# Interface edits in a minibinder against a nucleotidyltransferase

Target nucleotidyltransferase: MKEDLVFLEHIIESINAIESYMRSVTKETFFESVLVQDAVIRRIEIIGEATKKLSTELRDKYSYIQWRLIAGMRDVLIHEYFGVDLKLVFDTVTKKIPKLKEQIEEIIKAGQ

Starting minibinder: SELEEELRALIRQYVDALDAIAEKLQIAVEEHGNDSPEARALRREDREKDRAYRRRIRALRREVREERRRAQ

A model of the two together, with the target as the first chain:
Amino acid sequence: MKEDLVFLEHIIESINAIESYMRSVTKETFFESVLVQDAVIRRIEIIGEATKKLSTELRDKYSYIQWRLIAGMRDVLIHEYFGVDLKLVFDTVTKKIPKLKEQIEEIIKAGQ
Amino acid sequence: SELEEELRALIRQYVDALDAIAEKLQIAVEEHGNDSPEARALRREDREKDRAYRRRIRALRREVREERRRAQ
């Protein structure tokens, strides 16, 4: 419980980093920039690792958040033989990450 | 390859299916409570779908790996 805040803040930090990397990036330029792609994927990995350290109590309380999918997102996005599903990465970052940020911020606020 | 395309499509189905349940579960929790029968049923569905999709994805990944090995 007390340790959850540390990992929730790590998740927020990585989301903020993703937002920074994506600032002024269009869909077209995202698909052309290996640097941005790699940076975003690395942060998704960090988010997944922090998620694995959250308590079961927290995850049960907010079970509508897909904690298992978030924890394993790297394995969903990267395939041994055909590489990174860049369209799914882009959709994750532009559509799912903003919602996750709001949810995590609400959890942090509720625990204060 | 056709198998690789099937794997990509299956992974997208997995993500979409879990997202759909998450949306329903959030509504159920807000309307009926975290310990409600409605929320518990959706959590059961979430676990069952997650397990079923992961099993199908593992199986298809094995097929793609075998296909690539034979091609080399």

All structures and binding outcomes described here were computed rather than measured.

## R12Y/E23W/L25Q

In the starting design, which served as the template, binder R12 formed salt bridges with target D85 and D91 and lay against K87 and L88. Binder E23 grazed target K99, and binder L25 rested on target S63 and Y64. With R12Y/E23W/L25Q installed, the candidate was predicted to be a far inferior binder. It could not be placed reliably on the target, so no contacts were available to explain the loss.

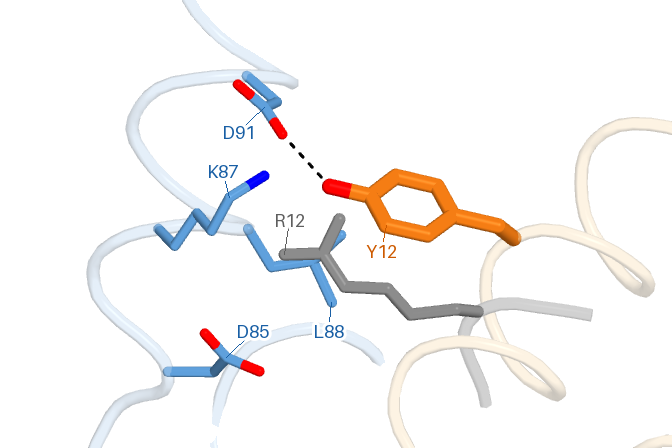
Binder edit R12Y, with the old side chain in gray, the new one in orange, and target D85, K87, L88 and D91 in blue. Here and below, any dashes link polar atoms that lie close in one sampled model; the text goes by what most predictions agree on, which may be fewer bonds.

## R12E/R65Y/R68M

These edits reversed the charge of binder R12 and replaced binder R65 and R68, which both leaned on target Y81, the former also pairing with target E80. Per the model, they probably lowered affinity. Binder Y65 stayed on target Y81, and binder M68 moved to target F82. Binder E12 still touched target L88 but sat close to target D91, so repulsion in place of the salt bridges may have contributed.

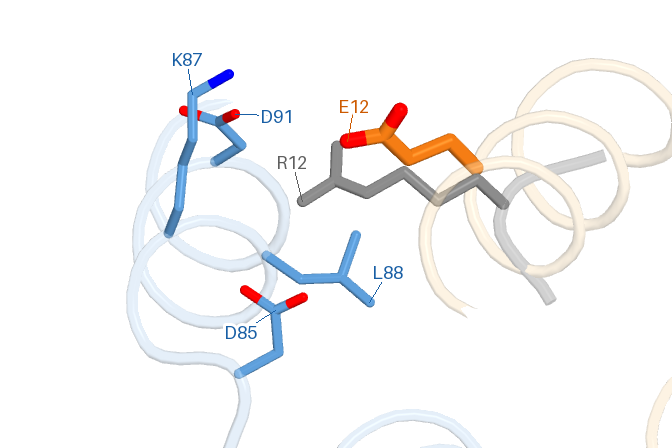
Binder edit R12E beside target D85, K87, L88 and D91.

## A9R/V15S/N34Q

Binder A9 had no lasting target contact, V15 packed against target L69, and the binder's loop residue N34 brushed target D60, K61 and S63. In the prediction, A9R/V15S/N34Q likely disfavored complex formation by a wide margin. No dependable bound structure emerged. Placing a small, polar serine at a hydrophobic contact was a plausible cause, although that edit was not tested alone.

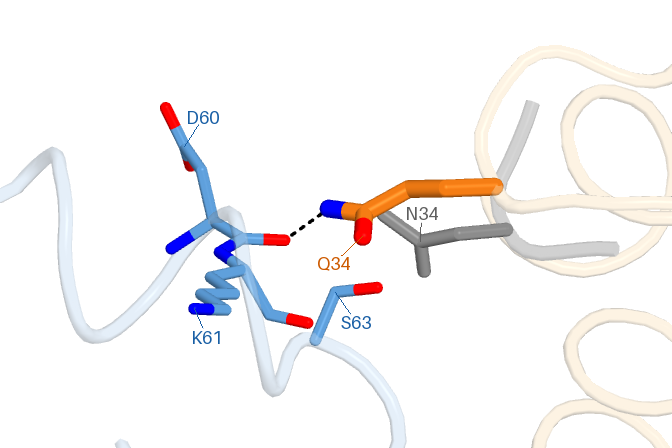
Binder edit N34Q with target D60, K61 and S63.

## R8D/L18Q/D46S

Binder R8 lay on target F82 and paired with target D85. Binder L18 touched target Q66 and L69, with a backbone hydrogen bond to Q66, while binder D46 hydrogen-bonded to the same glutamine and paired with target R68. With R8D/L18Q/D46S installed, the candidate was expected to bind far more weakly. Its position on the target was unresolved. Lost charge pairing and lost hydrophobic surface could each have been responsible.

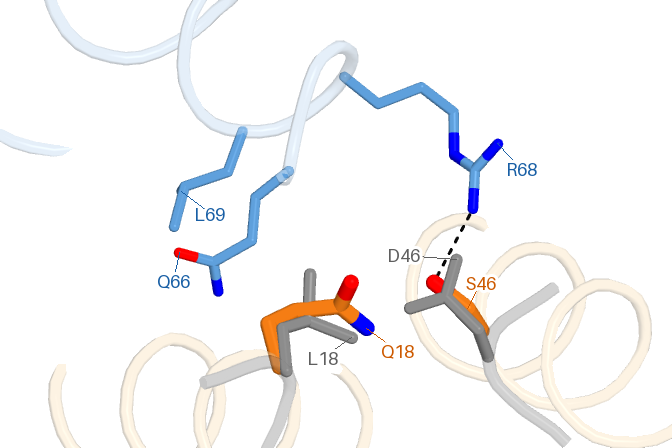
Binder edits L18Q and D46S near target Q66, R68 and L69.

## R12H/A22G/E30R

Binder R12 bridged target D85 and D91 but also sat near the positive charge of target K87. Binder A22 touched target Q66, and binder E30 had no steady partner. Per the model, R12H/A22G/E30R probably boosted affinity, and this candidate became the template.

Binder H12 hydrogen-bonded to target D85 and packed against D85 and L88. Binder G22 only skimmed target Y64 and Q66, and binder R30 remained free. Elsewhere, binder E23 gained a salt bridge to target K99, Q26 a hydrogen bond to target Q103, and D19 packing against target K96, while L25 left target S63. A mostly neutral histidine may have eased repulsion from target K87, and glycine may have let the helix settle closer, but their effects were not separated.

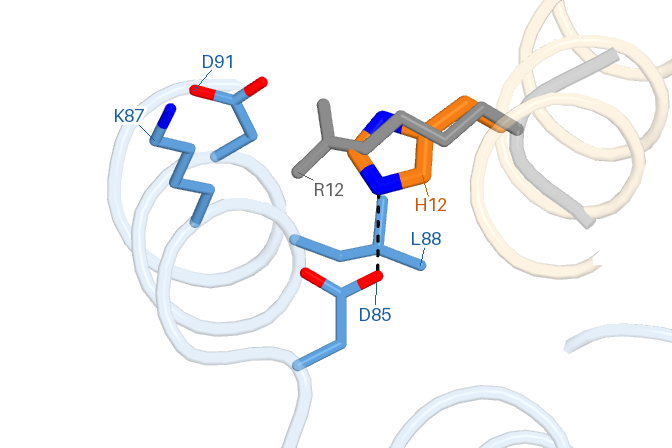
Binder edit R12H among target D85, K87, L88 and D91.

## E4K/G22L/R65S

In the new template, binder E4 rested on target F82, G22 lightly touched target Y64 and Q66, and R65 lay on target Y81. As modelled, E4K/G22L/R65S likely disfavored complex formation strongly. No reliable binding mode was found. Leucine may have been too bulky for the space beside target Y64 and Q66, though the other edits also altered contacts with aromatic rings.

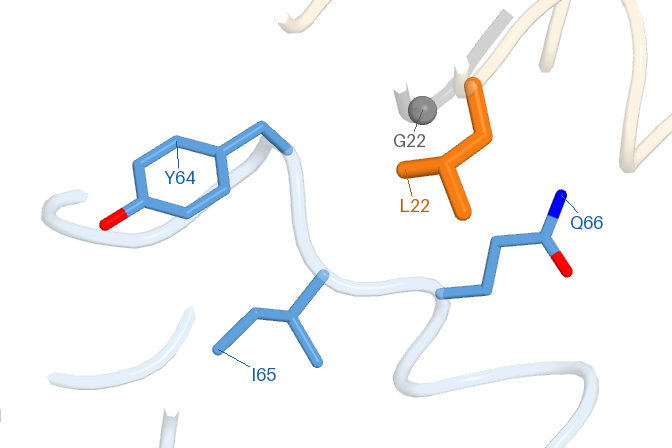
Binder edit G22L next to target Y64, I65 and Q66.

## D16N/D19P/R54K

Binder D19 formed a salt bridge with target K96, which binder D16 scarcely reached, and binder R54 grazed target R68. With D16N/D19P/R54K installed, the candidate was predicted to be an inferior binder. Binder N16 hydrogen-bonded to target K96, P19 kept little contact, and K54 brought a like charge near target R68. Binder I11 and Y14 gained target V76, but V15 and L18 lost target L69, and Q26 lost target Q103. Proline, which lacks a backbone amide hydrogen, may have distorted the first helix.

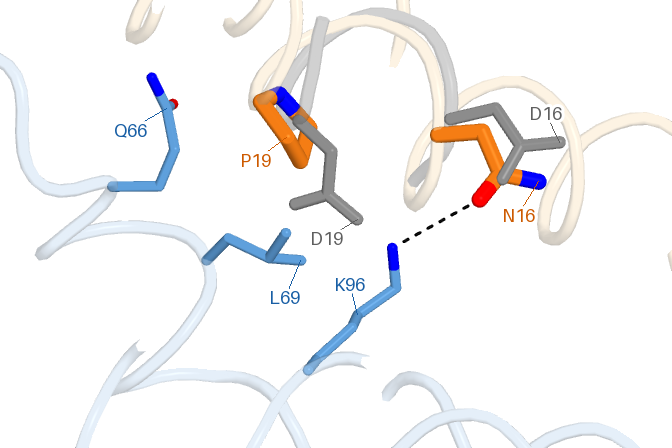
Binder edits D19P and D16N with target Q66, L69 and K96.

## H12N/R61Y/R68I

Binder H12 engaged target D85 and L88, while binder R61 and R68 hydrogen-bonded to the backbone of target D75 and Y81, respectively. Per the model, H12N/R61Y/R68I probably lowered affinity greatly. The complex was too uncertain for contacts to be assigned. Isoleucine has no side-chain donor and tyrosine lacks arginine's flexibility, so the bonds to the target backbone may have been lost.

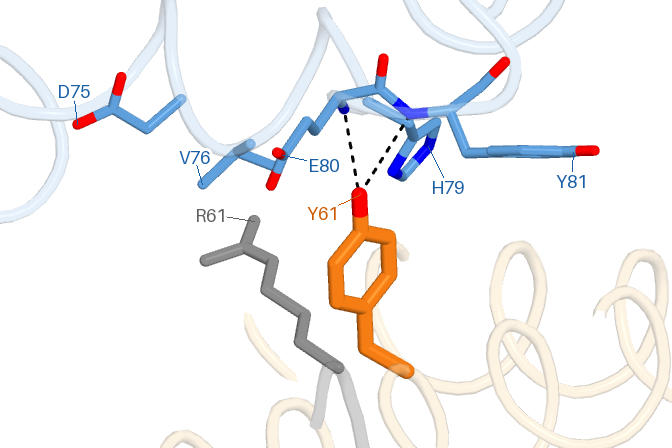
Binder edit R61Y near target D75, V76, H79, E80 and Y81.

## N34D/D46Y/D50E

Binder N34 brushed target D60, K61 and S63. Binder D46 and D50 both paired with target R68, and D46 also hydrogen-bonded to target Q66. By the computation, N34D/D46Y/D50E likely disfavored complex formation to a large degree. Binder E50 kept its salt bridge, but Y46 merely packed against target Q66. Binder D19 gained a hydrogen bond to that glutamine, while L18 lost its packing on target Q66 and L69. The large ring may have both removed polar bonds and displaced nearby packing.

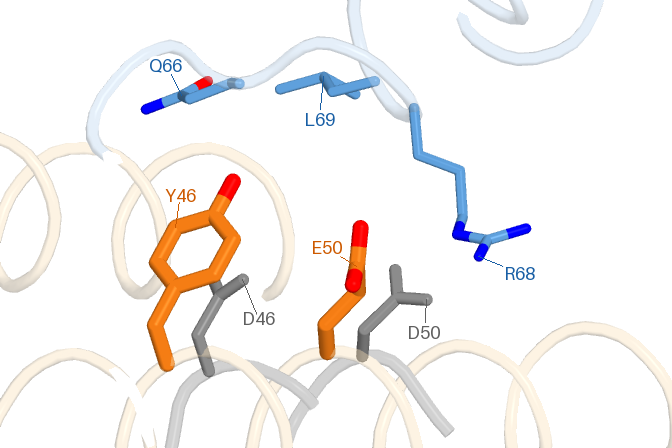
Binder edits D46Y and D50E beside target Q66, R68 and L69.

## R8A/E23M/N34D

Binder R8 lay across target F82 and D85, E23 paired with target K99, and N34 made only glancing contact around target K61. With R8A/E23M/N34D installed, the candidate was expected to be a poorer binder. Binder A8 and M23 hardly reached the target and D34 had no steady partner, although H12 gained contact with target K87. Alanine was probably too short to cover target F82 as arginine had.

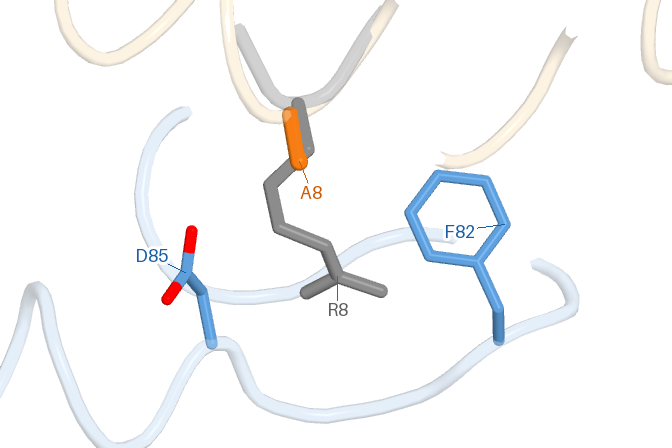
Binder edit R8A with target F82 and D85.

## E4D/L18R/G22L

Binder E4 touched target F82, L18 sat against target Q66 and L69, and G22 skimmed target Y64 and Q66. Per the model, E4D/L18R/G22L probably lowered affinity sharply. As with the earlier candidate carrying G22L, no trustworthy complex was obtained. Crowding at binder position 22 was again a possible cause, as was a charged side chain facing the hydrophobic target L69.

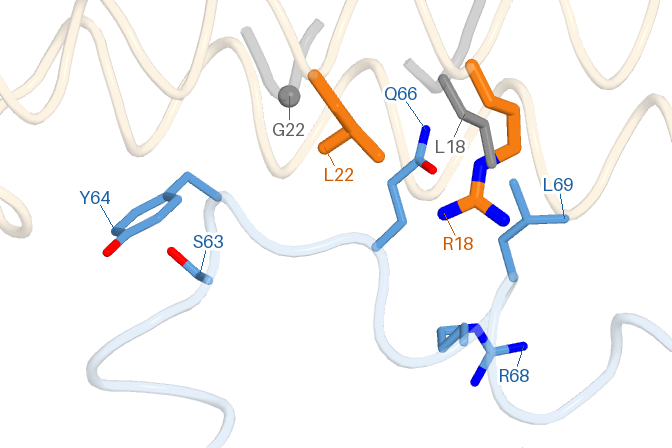
Binder edits L18R and G22L near target S63, Y64, Q66, R68 and L69.

## I11E/D19V/N34E

Binder I11 packed against target H79, D19 paired with target K96, and N34 lay loosely by target D60, K61 and S63. In the prediction, I11E/D19V/N34E likely left complex formation about unchanged, and the template was retained. Binder E11 touched target V76 but approached the like-charged target D85, V19 stayed against target K96, and E34 remained peripheral. Binder V15 gained target M73, while E23 lost its pairing with target K99. The salt bridges to these lysines were apparently dispensable, or else offset by new packing.

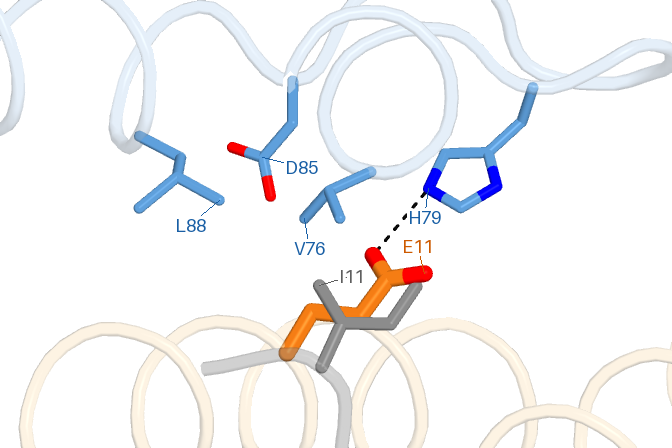
Binder edit I11E among target V76, H79, D85 and L88.

## L18M/V29E/N34R

Binder L18 contacted target Q66 and L69, V29 grazed target Y64, and N34 only brushed target D60, K61 and S63. With L18M/V29E/N34R installed, the candidate was predicted to be a superior binder, and it became the template.

Binder R34 packed against target K61 and hydrogen-bonded to its backbone. Binder M18 kept the packing and backbone hydrogen bond with target Q66 but no longer rested on target L69, and binder E29 stayed marginal. Arginine's length may have turned the loop into an additional anchor, although no candidate isolated that edit.

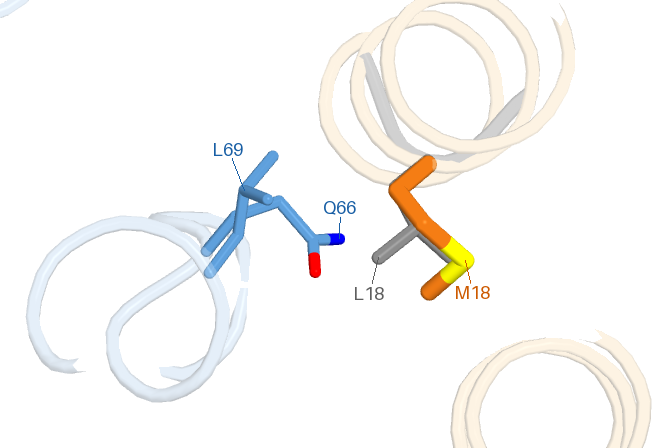
Binder edit L18M beside target Q66 and L69.

## V15Y/L25S/D46Q

In this template, binder V15 nestled among target L69, L88 and K96, L25 lay on target Y64, and D46 hydrogen-bonded to target Q66. Per the model, V15Y/L25S/D46Q probably lowered affinity by a large amount. Binder Y15 nevertheless reached further, to target V76 and T92, and binder Q46 hydrogen-bonded to target Q66 and the S63 backbone. Binder S25 nearly let go of target Y64, and R43 lost its bond to target S63. These losses may have outweighed the gains, but the contacts did not explain so large a drop.

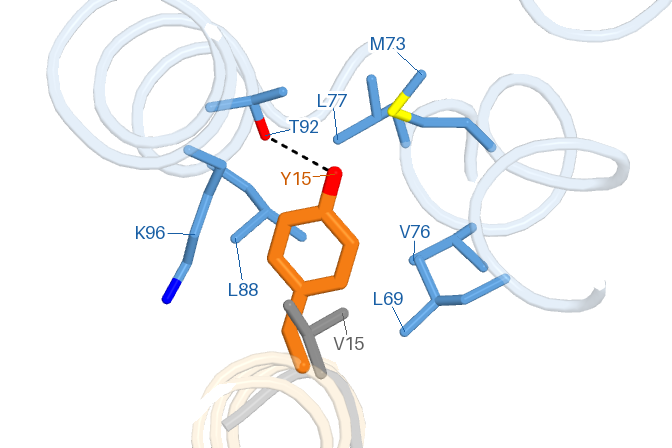
Binder edit V15Y with target L69, M73, V76, L77, L88, T92 and K96.

## V15S/M18L/G22A

Binder V15 touched target L69, L88 and K96, M18 held target Q66, and G22 skimmed target Y64 and Q66. As modelled, V15S/M18L/G22A likely disfavored complex formation heavily. Like the earlier candidate with V15S, it had no well-defined position on the target. This suggested a need for nonpolar packing at binder position 15, though restoring the starting residues at 18 and 22 may also have mattered.

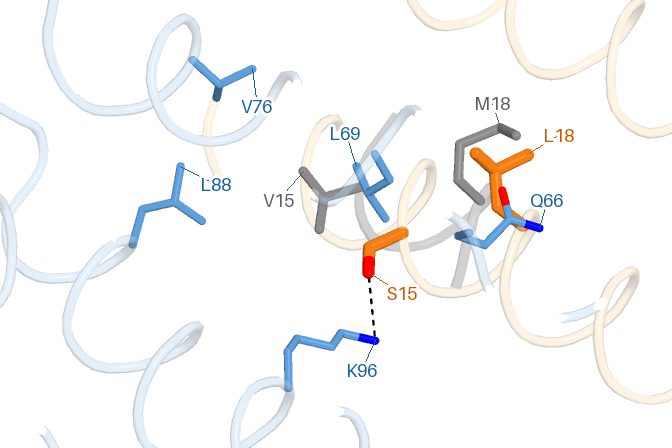
Binder edits V15S and M18L near target Q66, L69, V76, L88 and K96.

## L25Y/D46E/R68K

Binder L25 rested on target Y64, D46 bonded to target Q66, and binder R68 lay on target Y81 and bonded to its backbone. With L25Y/D46E/R68K installed, the candidate was computed to be a much weaker binder. Binder Y25 added a hydrogen bond to target S63, but binder R43 lost its own. Binder E46 paired with target R68 instead of Q66, and binder K68 touched target Y81 without the backbone bond. Preserving charge thus seemed insufficient when hydrogen-bond geometry changed.

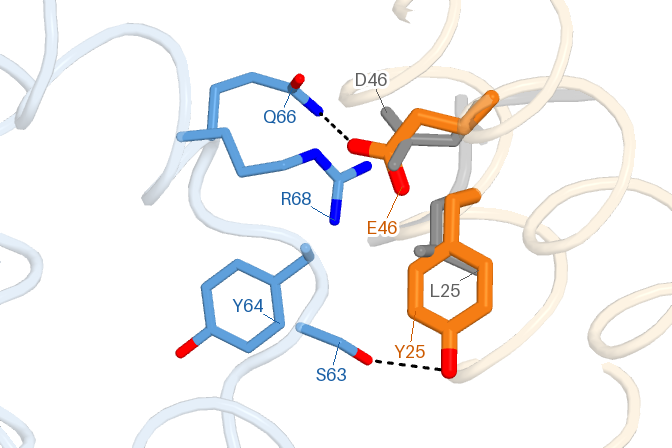
Binder edits L25Y and D46E with target S63, Y64, Q66 and R68.

## H12R/M18L/G22A

These edits restored the starting residues where binder H12 engaged target D85 and L88, M18 held target Q66, and G22 grazed target Y64 and Q66. Per the model, H12R/M18L/G22A probably lowered affinity greatly. Binder R12 formed a salt bridge with target D85, L18 regained target L69, and A22 pressed on target Q66. However, binder positions 12 and 15 both lost target L88, and D19 no longer packed against target K96. The restored side chains may together have shifted the helix off that surface.

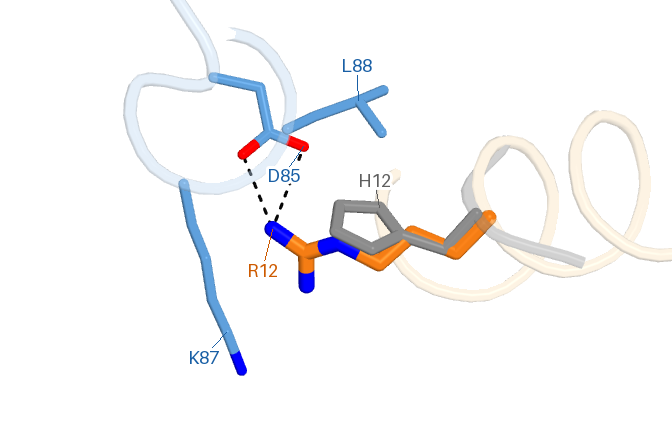
Binder edit H12R beside target D85, K87 and L88.

## R12H/L18M/A22G/V29E/E30R/N34R

The best design combined R12H/A22G/E30R with L18M/V29E/N34R. It had a confidently modelled interface and was predicted to bind far better than the starting design.

Final sequence: SELEEELRALIHQYVDAMDAIGEKLQIAEREHGRDSPEARALRREDREKDRAYRRRIRALRREVREERRRAQ

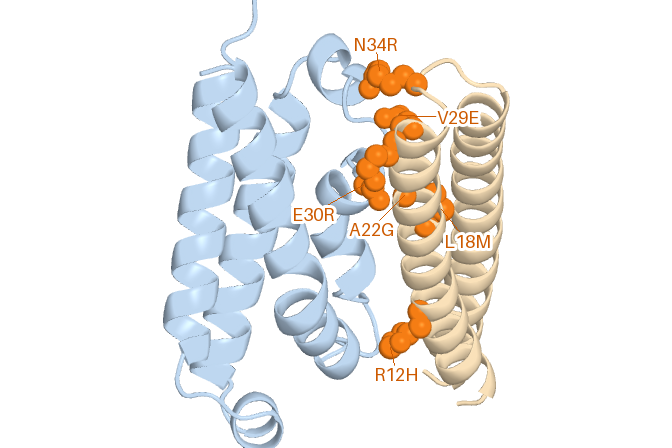
The whole final complex, with the target in pale blue, the binder in pale orange, and side chains that differ from the start as orange spheres.

Because edits always came in groups, the preferences at single positions were inferred. The predictions favored a first binder helix lying closely along the target. Binder E4, L7 and R8 covered target F82, histidine at binder position 12 met target D85 and L88, and a compact, nonpolar valine at 15 fitted between target L69, L88 and K96. Methionine at binder position 18 and glycine at 22 suited the surface around target Q66, with leucine at 25 on target Y64.

Beyond that helix, the predictions favored polar side chains of suitable reach. Binder R34, R61 and R68 bonded to the backbone of target K61, D75 and Y81, respectively. Binder R43 held target S63, the short D46 held target Q66, and D50 paired with target R68.

Candidates were predicted to fare worse when they carried serine or tyrosine at binder position 15, glutamine or arginine at 18, proline at 19, or alanine or leucine in place of G22. The same held for every tested replacement of binder E4, R8, L25, D46, R61, R65 or R68. Additional contacts did not by themselves improve predicted binding when existing packing and hydrogen bonds were given up.